The target was a DUF370 domain-containing protein from Amygdalobacter, possibly a single domain of it: MYIDIGGNIWIEHKKIVAVFDLDSITEAAKNKSGQFLHYAAENARLIPAEPESLPLSLVLTVRAAYLSPYNSRKLIERMRRS

The starting design was an antibody Fv, numbered here sequentially along each chain: VH: QVQLQESGPGLVKPSQTLSLTCSFSGFSFNSKRMRIGWIRQPSGKGLEWLAHIYYDDDKDYNPSLKSRLTISKDTSKNQVSLKITSVTAADTAVYFCARSYLFGYDKVDWGQGTLVTVSS VL: DIQMTQSTSSLSASVGDRVTITCRASQDVGYFLSWYQQKPGKAVKLLIYYLNYLKSGVPSRFSGSGSGTDYTLTISSLQQEDFATYFCLQYFDNPYTFGQGTKLEIK

Structure prediction before any mutation:
């Protein structure tokens, strides 16, 4: 089952390791914003799913970290339907 | 249309406090990751980031200048202010304000800049 | 603090030339690098963000790349309007820091 994470990017549900809500990760991210994404992505390739959209979630897989325009709740709901 | 306009004193004497105001229009300061900050550029030199203030009043300062900087906002006036205490000739620069978003690094809007000269 | 160094302060080039502008970081900043254009009397303009993503409305002749601590902005065929000063910016860690700038001048 594949999950739409924005930008016509579909990720197999079982390959999703974690989903982080970017609006909730403010204090640590404010001081070390790029470093935060780097550490959260565990050196994985960073891919903005929709480059012109403000991302709402970070979707981690073993191969890449995606900046998704969908919030984490919406993505979790999509994963439950699959 | 997003617009930011800097205003400042033009000329400030050494040891005084420099006060700058960024007036903005075309948006509301109402998003969790939106921030308005200050960048300066000495004549013929590179840009230096000074500070950001977020919608929720959280603030980030350049550590090398933090003891001299105070950033604040007045959302009812659509303004963000920066104060720099104990100025010297090294603080002579064009001062820019800019809107940006944490994790939305393509979303940047700059003002035109205002020159401040520190001189006796 | 992460230092960003643009060792070339000025470049001369002709319209139609391929131009590369280099920025070196004191440590790997990965994807957390942008390129800006500055012209006298105009607002600073974002060209490239996240290392190699083109800002909407910026001509496709601009591109960015990086390897290790070396980052480049490339203009594939220089146009008259591209004569300006170009800065890199890192946002991997606070304080955010800029390169000193490279002024691109008409030959």
């Amino acid at each position: 089952m594949y999950i739409d994470i924005g930008g016509n990017i579909w990720i197999e549900h079982k390959k999703i390791v974690a989903v982080f809500d970017l609006d909730s990760i403010t204090e640590a991210a404010k001081n070390k914003s790029g470093q935060f994404l780097h550490y959260a992505a565990e050196n994985a390739r960073l891919i903005p799913a929709e480059p012109e959209s403000l991302p709402l979630s970070l979707v981690l897989t073993v191969r890449a970290a995606y900046l998704s325009p969908y919030n984490s709740r919406k993505l979790i709901e999509r994963m439950r339907r699959s | 249309q997003v617009q930011l306009q800097e205003s400042g004193p033009g000329l400030v004497k050494p040891s005084q406090t420099l006060s700058l105001t960024c007036s903005f229009s075309g948006f509301s300061f109402n998003s969790k990751r939106m921030r308005i900050g200050w960048i300066r550029q000495p004549s013929g030199k590179g840009l230096e980031w000074l500070a950001h203030i977020y919608y929720d009043d959280d603030k980030d300062y350049n550590p090398s200048l933090k003891s001299r900087l105070t950033i604040s906002k007045d959302t009812s006036k659509n303004q963000v202010s920066l104060k720099i205490t104990s100025v010297t000739a090294a603080d002579t620069a064009v001062y820019f304000c800019a809107r940006s978003y944490l994790f939305g690094y393509d979303k940047v809007d700059w003002g035109q800049g205002t020159l401040v000269t520190v001189s006796s | 603090d992460i230092q960003m160094t643009q060792s070339t302060s000025s470049l001369s080039a002709s319209v139609g030339d391929r131009v590369t502008i280099t920025c070196r970081a004191s440590q790997d900043v990965g994807y957390f690098l942008s390129w800006y254009q500055q012209k006298p009397g105009k607002a600073v303009k974002l060209l490239i963000y996240y290392l190699n993503y083109l800002k909407s409305g910026v001509p496709s002749r601009f591109s960015g790349s990086g390897s290790g601590t070396d980052y480049t902005l490339t203009i594939s065929s220089l146009q008259q309007e591209d004569f300006a000063t170009y800065f890199c910016l890192q946002y991997f860690d606070n304080p955010y820091t800029f390169g000193q700038g490279t002024k691109l001048e008409i030959k």

All structures and binding outcomes below were computed, and none was tested experimentally.

Heavy-chain Arg33 formed a salt bridge with target Asp23, lay against Leu22 and Leu54, and hydrogen-bonded to the Pro55 backbone. Heavy-chain Asp56 and Asp58 paired with target Lys30, while Phe103 in CDR-H3 nestled among target Leu22, Ser33, Phe36 and Leu37. Light-chain aromatic rings covered the target's helix at Gly34 to His38 and its loop from Arg45 to Pro51. Each variant was compared with the parent sequence, the best design up to that point.

The first variant changed heavy-chain Arg33 to Thr, Tyr101 to Leu and Gly104 to Ser. The model suggested that this left affinity far lower than before. No reliable pose emerged. Threonine lacks the reach and charge to pair with target Asp23, a plausible cause, though the other replacements also bordered the target, at Leu54.

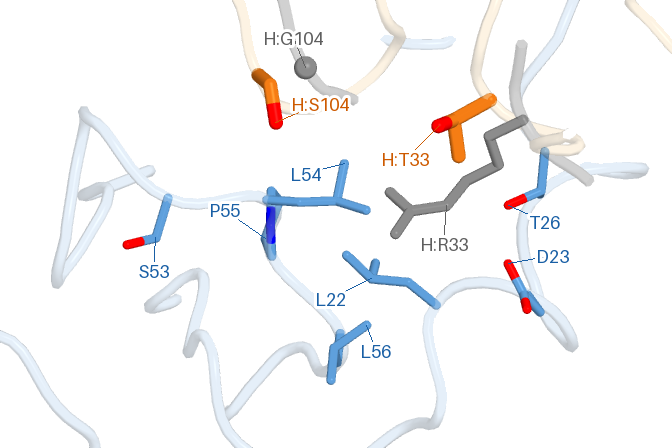
Heavy-chain Arg33 to Thr and Gly104 to Ser near target Asp23, Leu54 and Pro55, with old side chains gray, new ones orange and target residues blue. These views use one predicted model apiece and draw its polar contacts as dashes; the text counts only contacts that most of the models share.

Heavy-chain Asp106 to Ile, with light-chain Tyr91 to Leu and Phe92 to His, brought a predicted decline from the parent sequence. Ile106 gained contact with target Glu52, and position 91 remained marginal. In CDR-L3, His92 kept a backbone hydrogen bond to target Gly34 but lost the phenylalanine's bond to Gln35 and its packing along the helix, which may have preferred a larger, less polar ring.

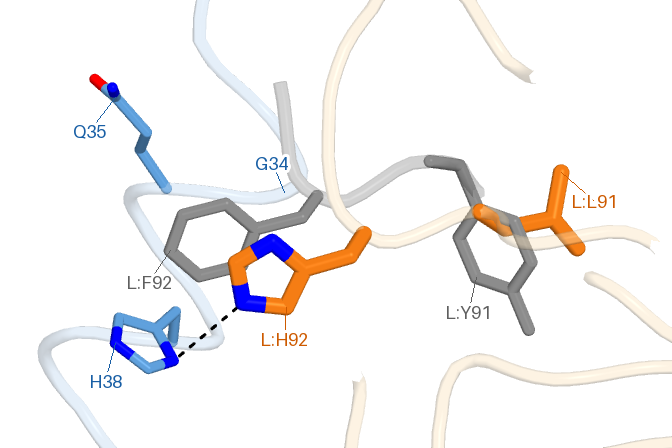
Light-chain Phe92 to His and Tyr91 to Leu beside target Gly34, Gln35 and His38.

Changing heavy-chain Arg33 to Ser and Asp58 to Gly, plus light-chain Tyr53 to His and Tyr91 to Leu, was expected to make the antibody a far less potent binder. Again the model could not place it with confidence. The side chains that paired with target Asp23 and Lys30 had gone together, so neither loss could be singled out.

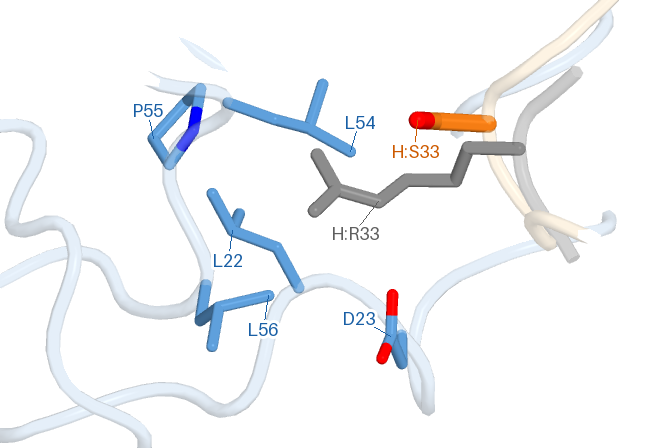
Heavy-chain Arg33 to Ser, laid onto the earlier pose, near target Leu22, Asp23 and Pro55.

Heavy-chain Asp56 to Asn, made alone, left modelled affinity lower than before. The neutral amide in CDR-H2 gave up the salt bridge to target Lys30 and only grazed Glu27. The pose shifted, and heavy-chain Tyr54, Asp58 and Leu102 lost their interactions with Lys30 too. In this parent sequence, the charge apparently helped hold that cluster together.

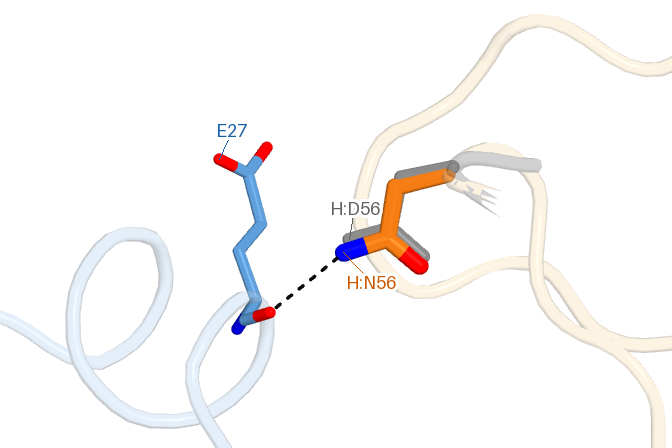
Heavy-chain Asp56 to Asn near target Glu27, with the old binder laid onto the new pose.

For light-chain Asn94 to Asp, the prediction was a decline. This CDR-L3 position rested against target Asn31 in both forms, so its own contacts did not explain the result. Elsewhere, heavy-chain Lys32 left target Asp23, and heavy-chain Asp56 came close to the like-charged Glu27.

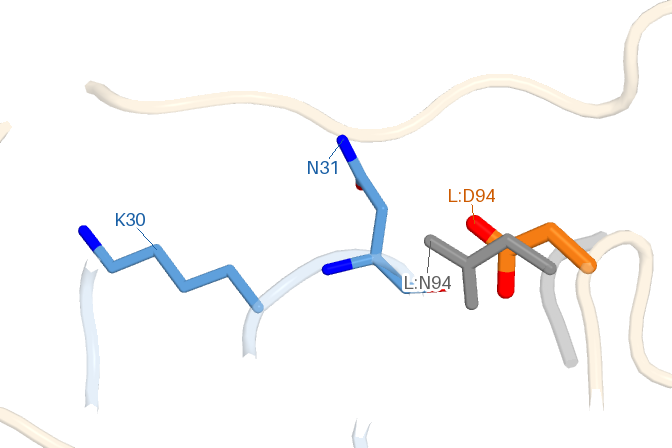
Light-chain Asn94 to Asp beside target Lys30 and Asn31.

Light-chain Tyr53 to Phe, Asn94 to Gln and Tyr96 to Leu together gave a variant predicted to bind far less potently. It had no dependable pose. Leucine could not reproduce the hydrogen bond from Tyr96 to target Ser33, but that was only one possible cause.

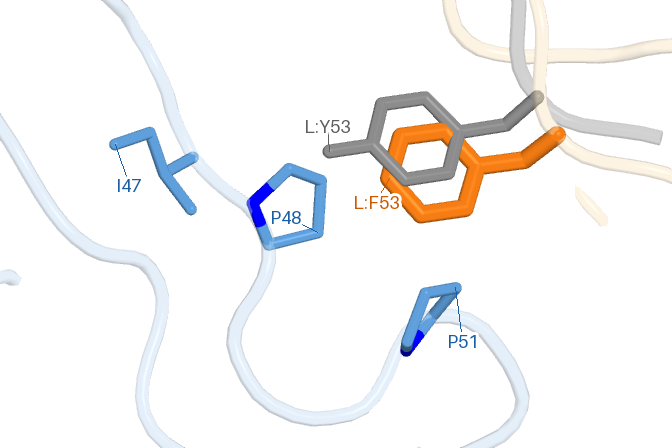
Light-chain Tyr53 to Phe near target Ile47, Pro48 and Pro51.

The model suggested that light-chain Tyr53 to Phe, on its own, lowered affinity. The CDR-L2 tyrosine had lain against target Pro48 and Pro51, whereas phenylalanine retained only Pro48. Light-chain Tyr31 and Ser56 also lost touch with target Leu46 and Glu52, respectively. Aromatic rings stack well on proline, yet the ring alone seemed insufficient here.

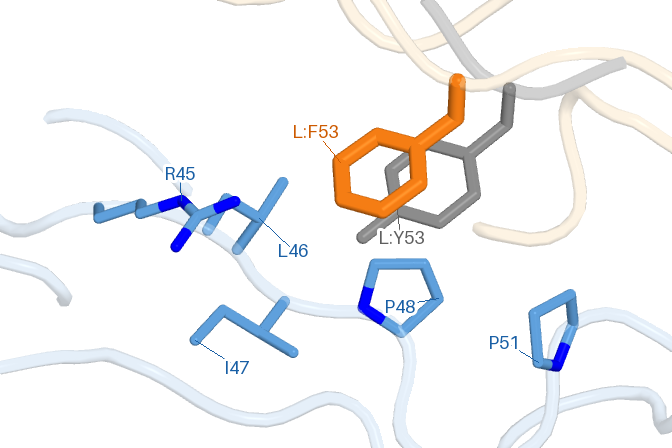
Light-chain Tyr53 to Phe beside the target loop containing Leu46, Pro48 and Pro51.

Heavy-chain Phe103 to Val and Lys107 to Arg, combined with light-chain Phe92 to Ser, registered as a decline in predicted affinity. Val103 reached target Leu22, Leu37 and Leu67 but no longer Ser33 or Phe36. Arg107 preserved the hydrogen bond to the target's Glu52 backbone. Ser92 gave up its packing on the helix, and heavy-chain Tyr105 and light-chain Tyr96 stopped bonding to target Ser33. Shrinking both rings probably left this face poorly covered.

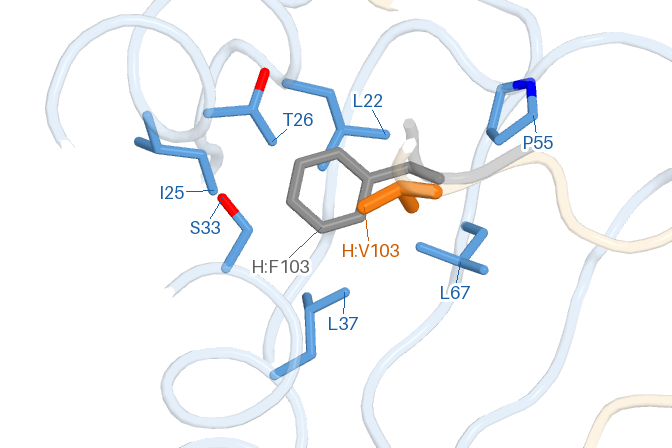
Heavy-chain Phe103 to Val among target Leu22, Ser33, Leu37 and Leu67.

Heavy-chain Ser31 to Arg, Tyr101 to Phe, Phe103 to His and Asp106 to Ser were expected to render the antibody a more potent binder. His103 stayed against target Ser33 and Leu37 and added a hydrogen bond to Ser33, although heavy-chain Tyr105 lost its own. Ser106 bonded to the target's Pro51 backbone and removed a negative charge near Glu52. Phe101 still met target Leu54, which Arg31 now brushed. The new polar contacts may have helped, but no replacement was isolated. This variant became the parent sequence.

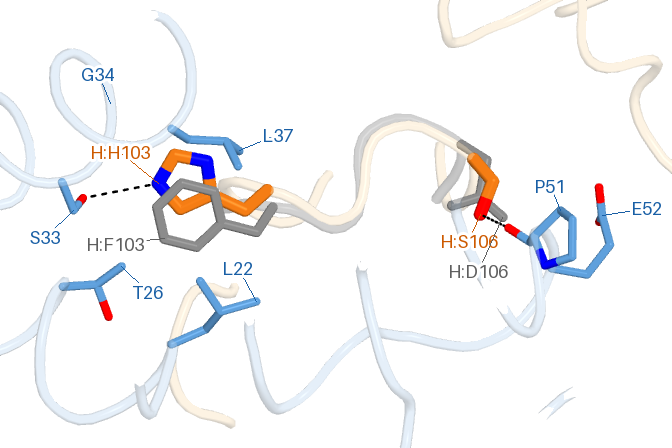
Heavy-chain Phe103 to His and Asp106 to Ser with target Ser33, Leu37, Pro51 and Glu52.

Heavy-chain Lys107 to Tyr left computed affinity far lower than before. The CDR-H3 lysine had lain along target Leu54, while tyrosine found no stable contact, and heavy-chain Arg33 lost its bond to the target's Pro55 backbone. A flexible, positive side chain may have suited this spot near the acidic Glu52 better than a rigid, neutral ring.

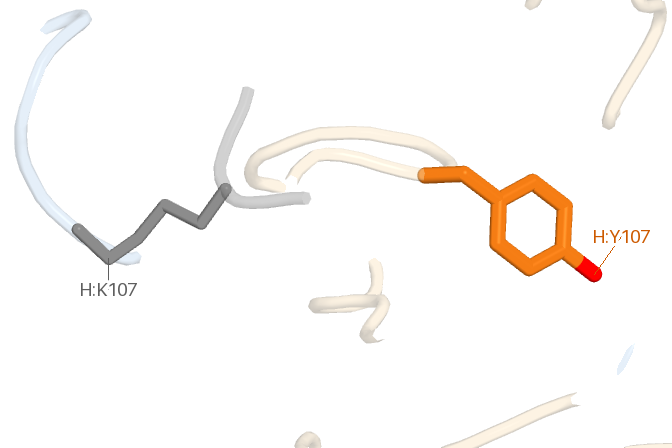
Heavy-chain Lys107 to Tyr, with the old binder laid onto the new pose and no target residue close enough to draw.

Light-chain Tyr53 to Phe was then tried in the current parent sequence, and the prediction was a decline. This time the ring kept both target Pro48 and Pro51, so lost proline packing could not account for both results. The hydroxyl seemed to matter for a reason the contacts did not reveal.

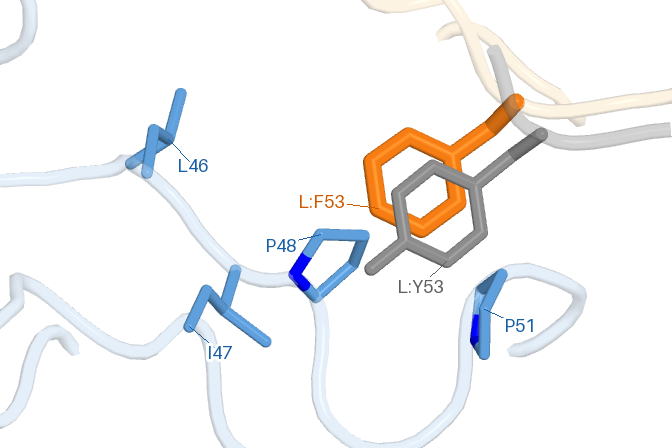
Light-chain Tyr53 to Phe against target Pro48 and Pro51.

Light-chain Leu51 to Glu was predicted to make binding more potent. Neither side chain made steady contact with the target from this CDR-L2 position. Across the interface, however, heavy-chain His52 and Tyr54 gained hydrogen bonds to target Asn31, while some heavy-chain packing on Thr26 and Glu27 disappeared. The benefit was presumably indirect, perhaps a small change in how the antibody sat. The replacement was carried forward.

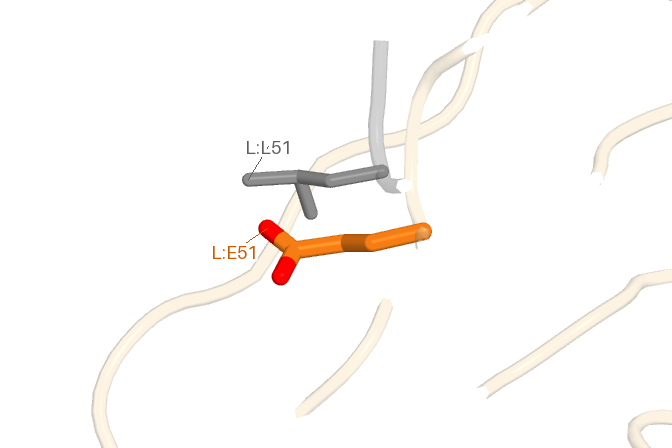
Light-chain Leu51 to Glu, with no target residue close enough to draw.

The model suggested that heavy-chain His103 to Phe and Tyr105 to Met, with light-chain Glu51 to Arg and Tyr96 to Leu, left affinity far lower. Phe103 added packing on target Leu22 but could not hydrogen-bond to Ser33. Met105 and Arg51 had no lasting contacts. Leu96 fell away from target Asn31, and the bonds to Asn31 from heavy-chain His52 and Tyr54 vanished. Extra hydrophobic contact apparently did not offset these losses.

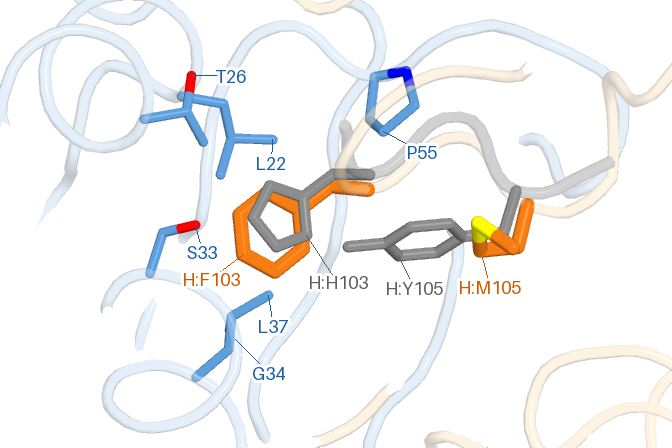
Heavy-chain His103 to Phe and Tyr105 to Met near target Leu22, Ser33 and Leu37.

Heavy-chain Leu102 to Pro and Tyr105 to Val, alongside light-chain Phe92 to Tyr and Asn94 to Ser, produced a steep predicted decline. Pro102 touched target Thr26 instead of Lys30, Val105 lost a faint contact with Ser33, and Tyr92 kept most of the helix contacts except Tyr39. Ser94 no longer hydrogen-bonded to target Asn31, and heavy-chain His52 and Tyr54 lost bonds there as well. That disruption, or proline constraining CDR-H3, could have been responsible.

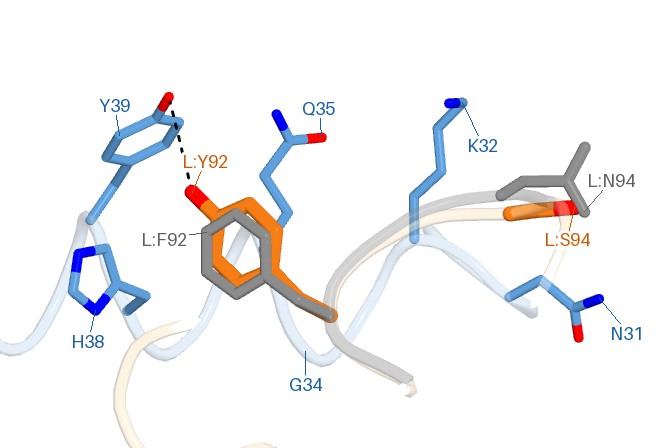
Light-chain Phe92 to Tyr and Asn94 to Ser beside target Asn31, Gln35, His38 and Tyr39.

Heavy-chain Asp56 to Asn and Lys107 to Arg, with light-chain Phe32 to Leu, were expected to yield a more potent binder. Yet each position lost contacts. Asn56 gave up the salt bridge to target Lys30, Arg107 only skimmed target Glu52 to Leu54, and Leu32 in CDR-L1 kept target Gly34 but not Leu37 or Leu46. Meanwhile heavy-chain Asp60 settled against target Lys30, heavy-chain Tyr105 against Leu67, and light-chain Tyr50 against Arg45. The gain may have come from this rearrangement. Asp56 to Asn had lowered predicted affinity in the starting design, so either its effect depended on context or its companions outweighed it. All three replacements were kept.

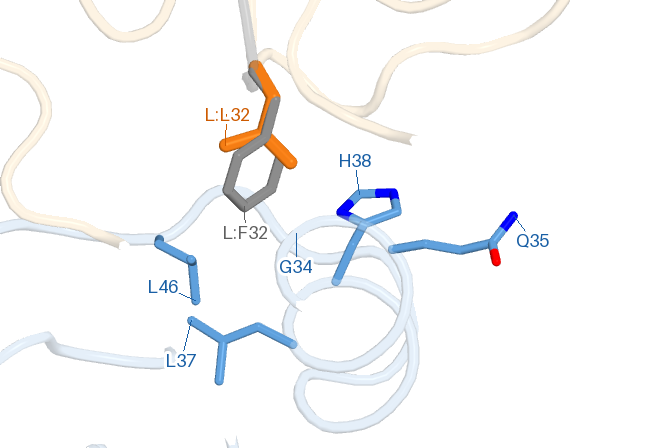
Light-chain Phe32 to Leu near target Gly34, Leu37 and Leu46.

That variant was the best overall, with a confidently modelled interface and predicted binding far better than at the start: VH: QVQLQESGPGLVKPSQTLSLTCSFSGFSFNRKRMRIGWIRQPSGKGLEWLAHIYYNDDKDYNPSLKSRLTISKDTSKNQVSLKITSVTAADTAVYFCARSFLHGYSRVDWGQGTLVTVSS VL: DIQMTQSTSSLSASVGDRVTITCRASQDVGYLLSWYQQKPGKAVKLLIYYENYLKSGVPSRFSGSGSGTDYTLTISSLQQEDFATYFCLQYFDNPYTFGQGTKLEIK

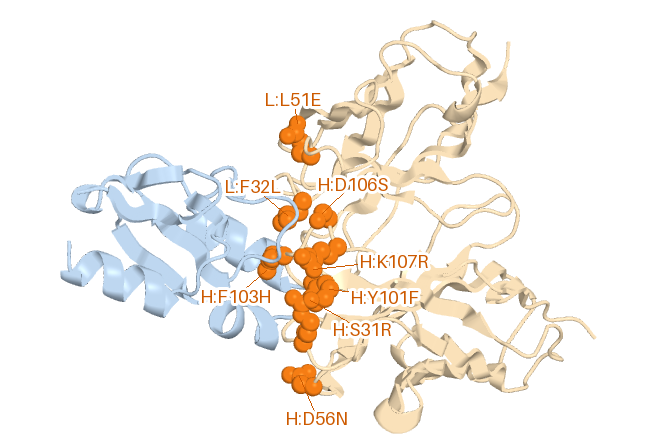
The final complex, with the target pale blue, the binder pale orange and side chains that differ from the start as orange spheres.

Against this target, the predictions favored a polar center flanked by rings and complementary charges. In the final model, target Asn31 was surrounded by hydrogen-bonding partners: heavy-chain Arg35, His52, Tyr54 and Asp60, and light-chain Asn94. Heavy-chain Arg33 supplied a long, positive side chain for target Asp23, and heavy-chain His103 offered both a ring for Leu37 and a hydrogen bond for Ser33. In the light chain, the favored residues were Phe92 along the helix, Tyr53 on the prolines, and Glu51, which ended up in a salt bridge with target Arg45.

The predictions argued most directly against Tyr at heavy-chain 107, where the best designs kept Lys or Arg, and against Phe at light-chain 53 or Asp at light-chain 94. They also disfavored shortening heavy-chain Arg33, replacing light-chain Tyr96 with Leu, or shrinking light-chain Phe92, although those changes were only seen in combination with others.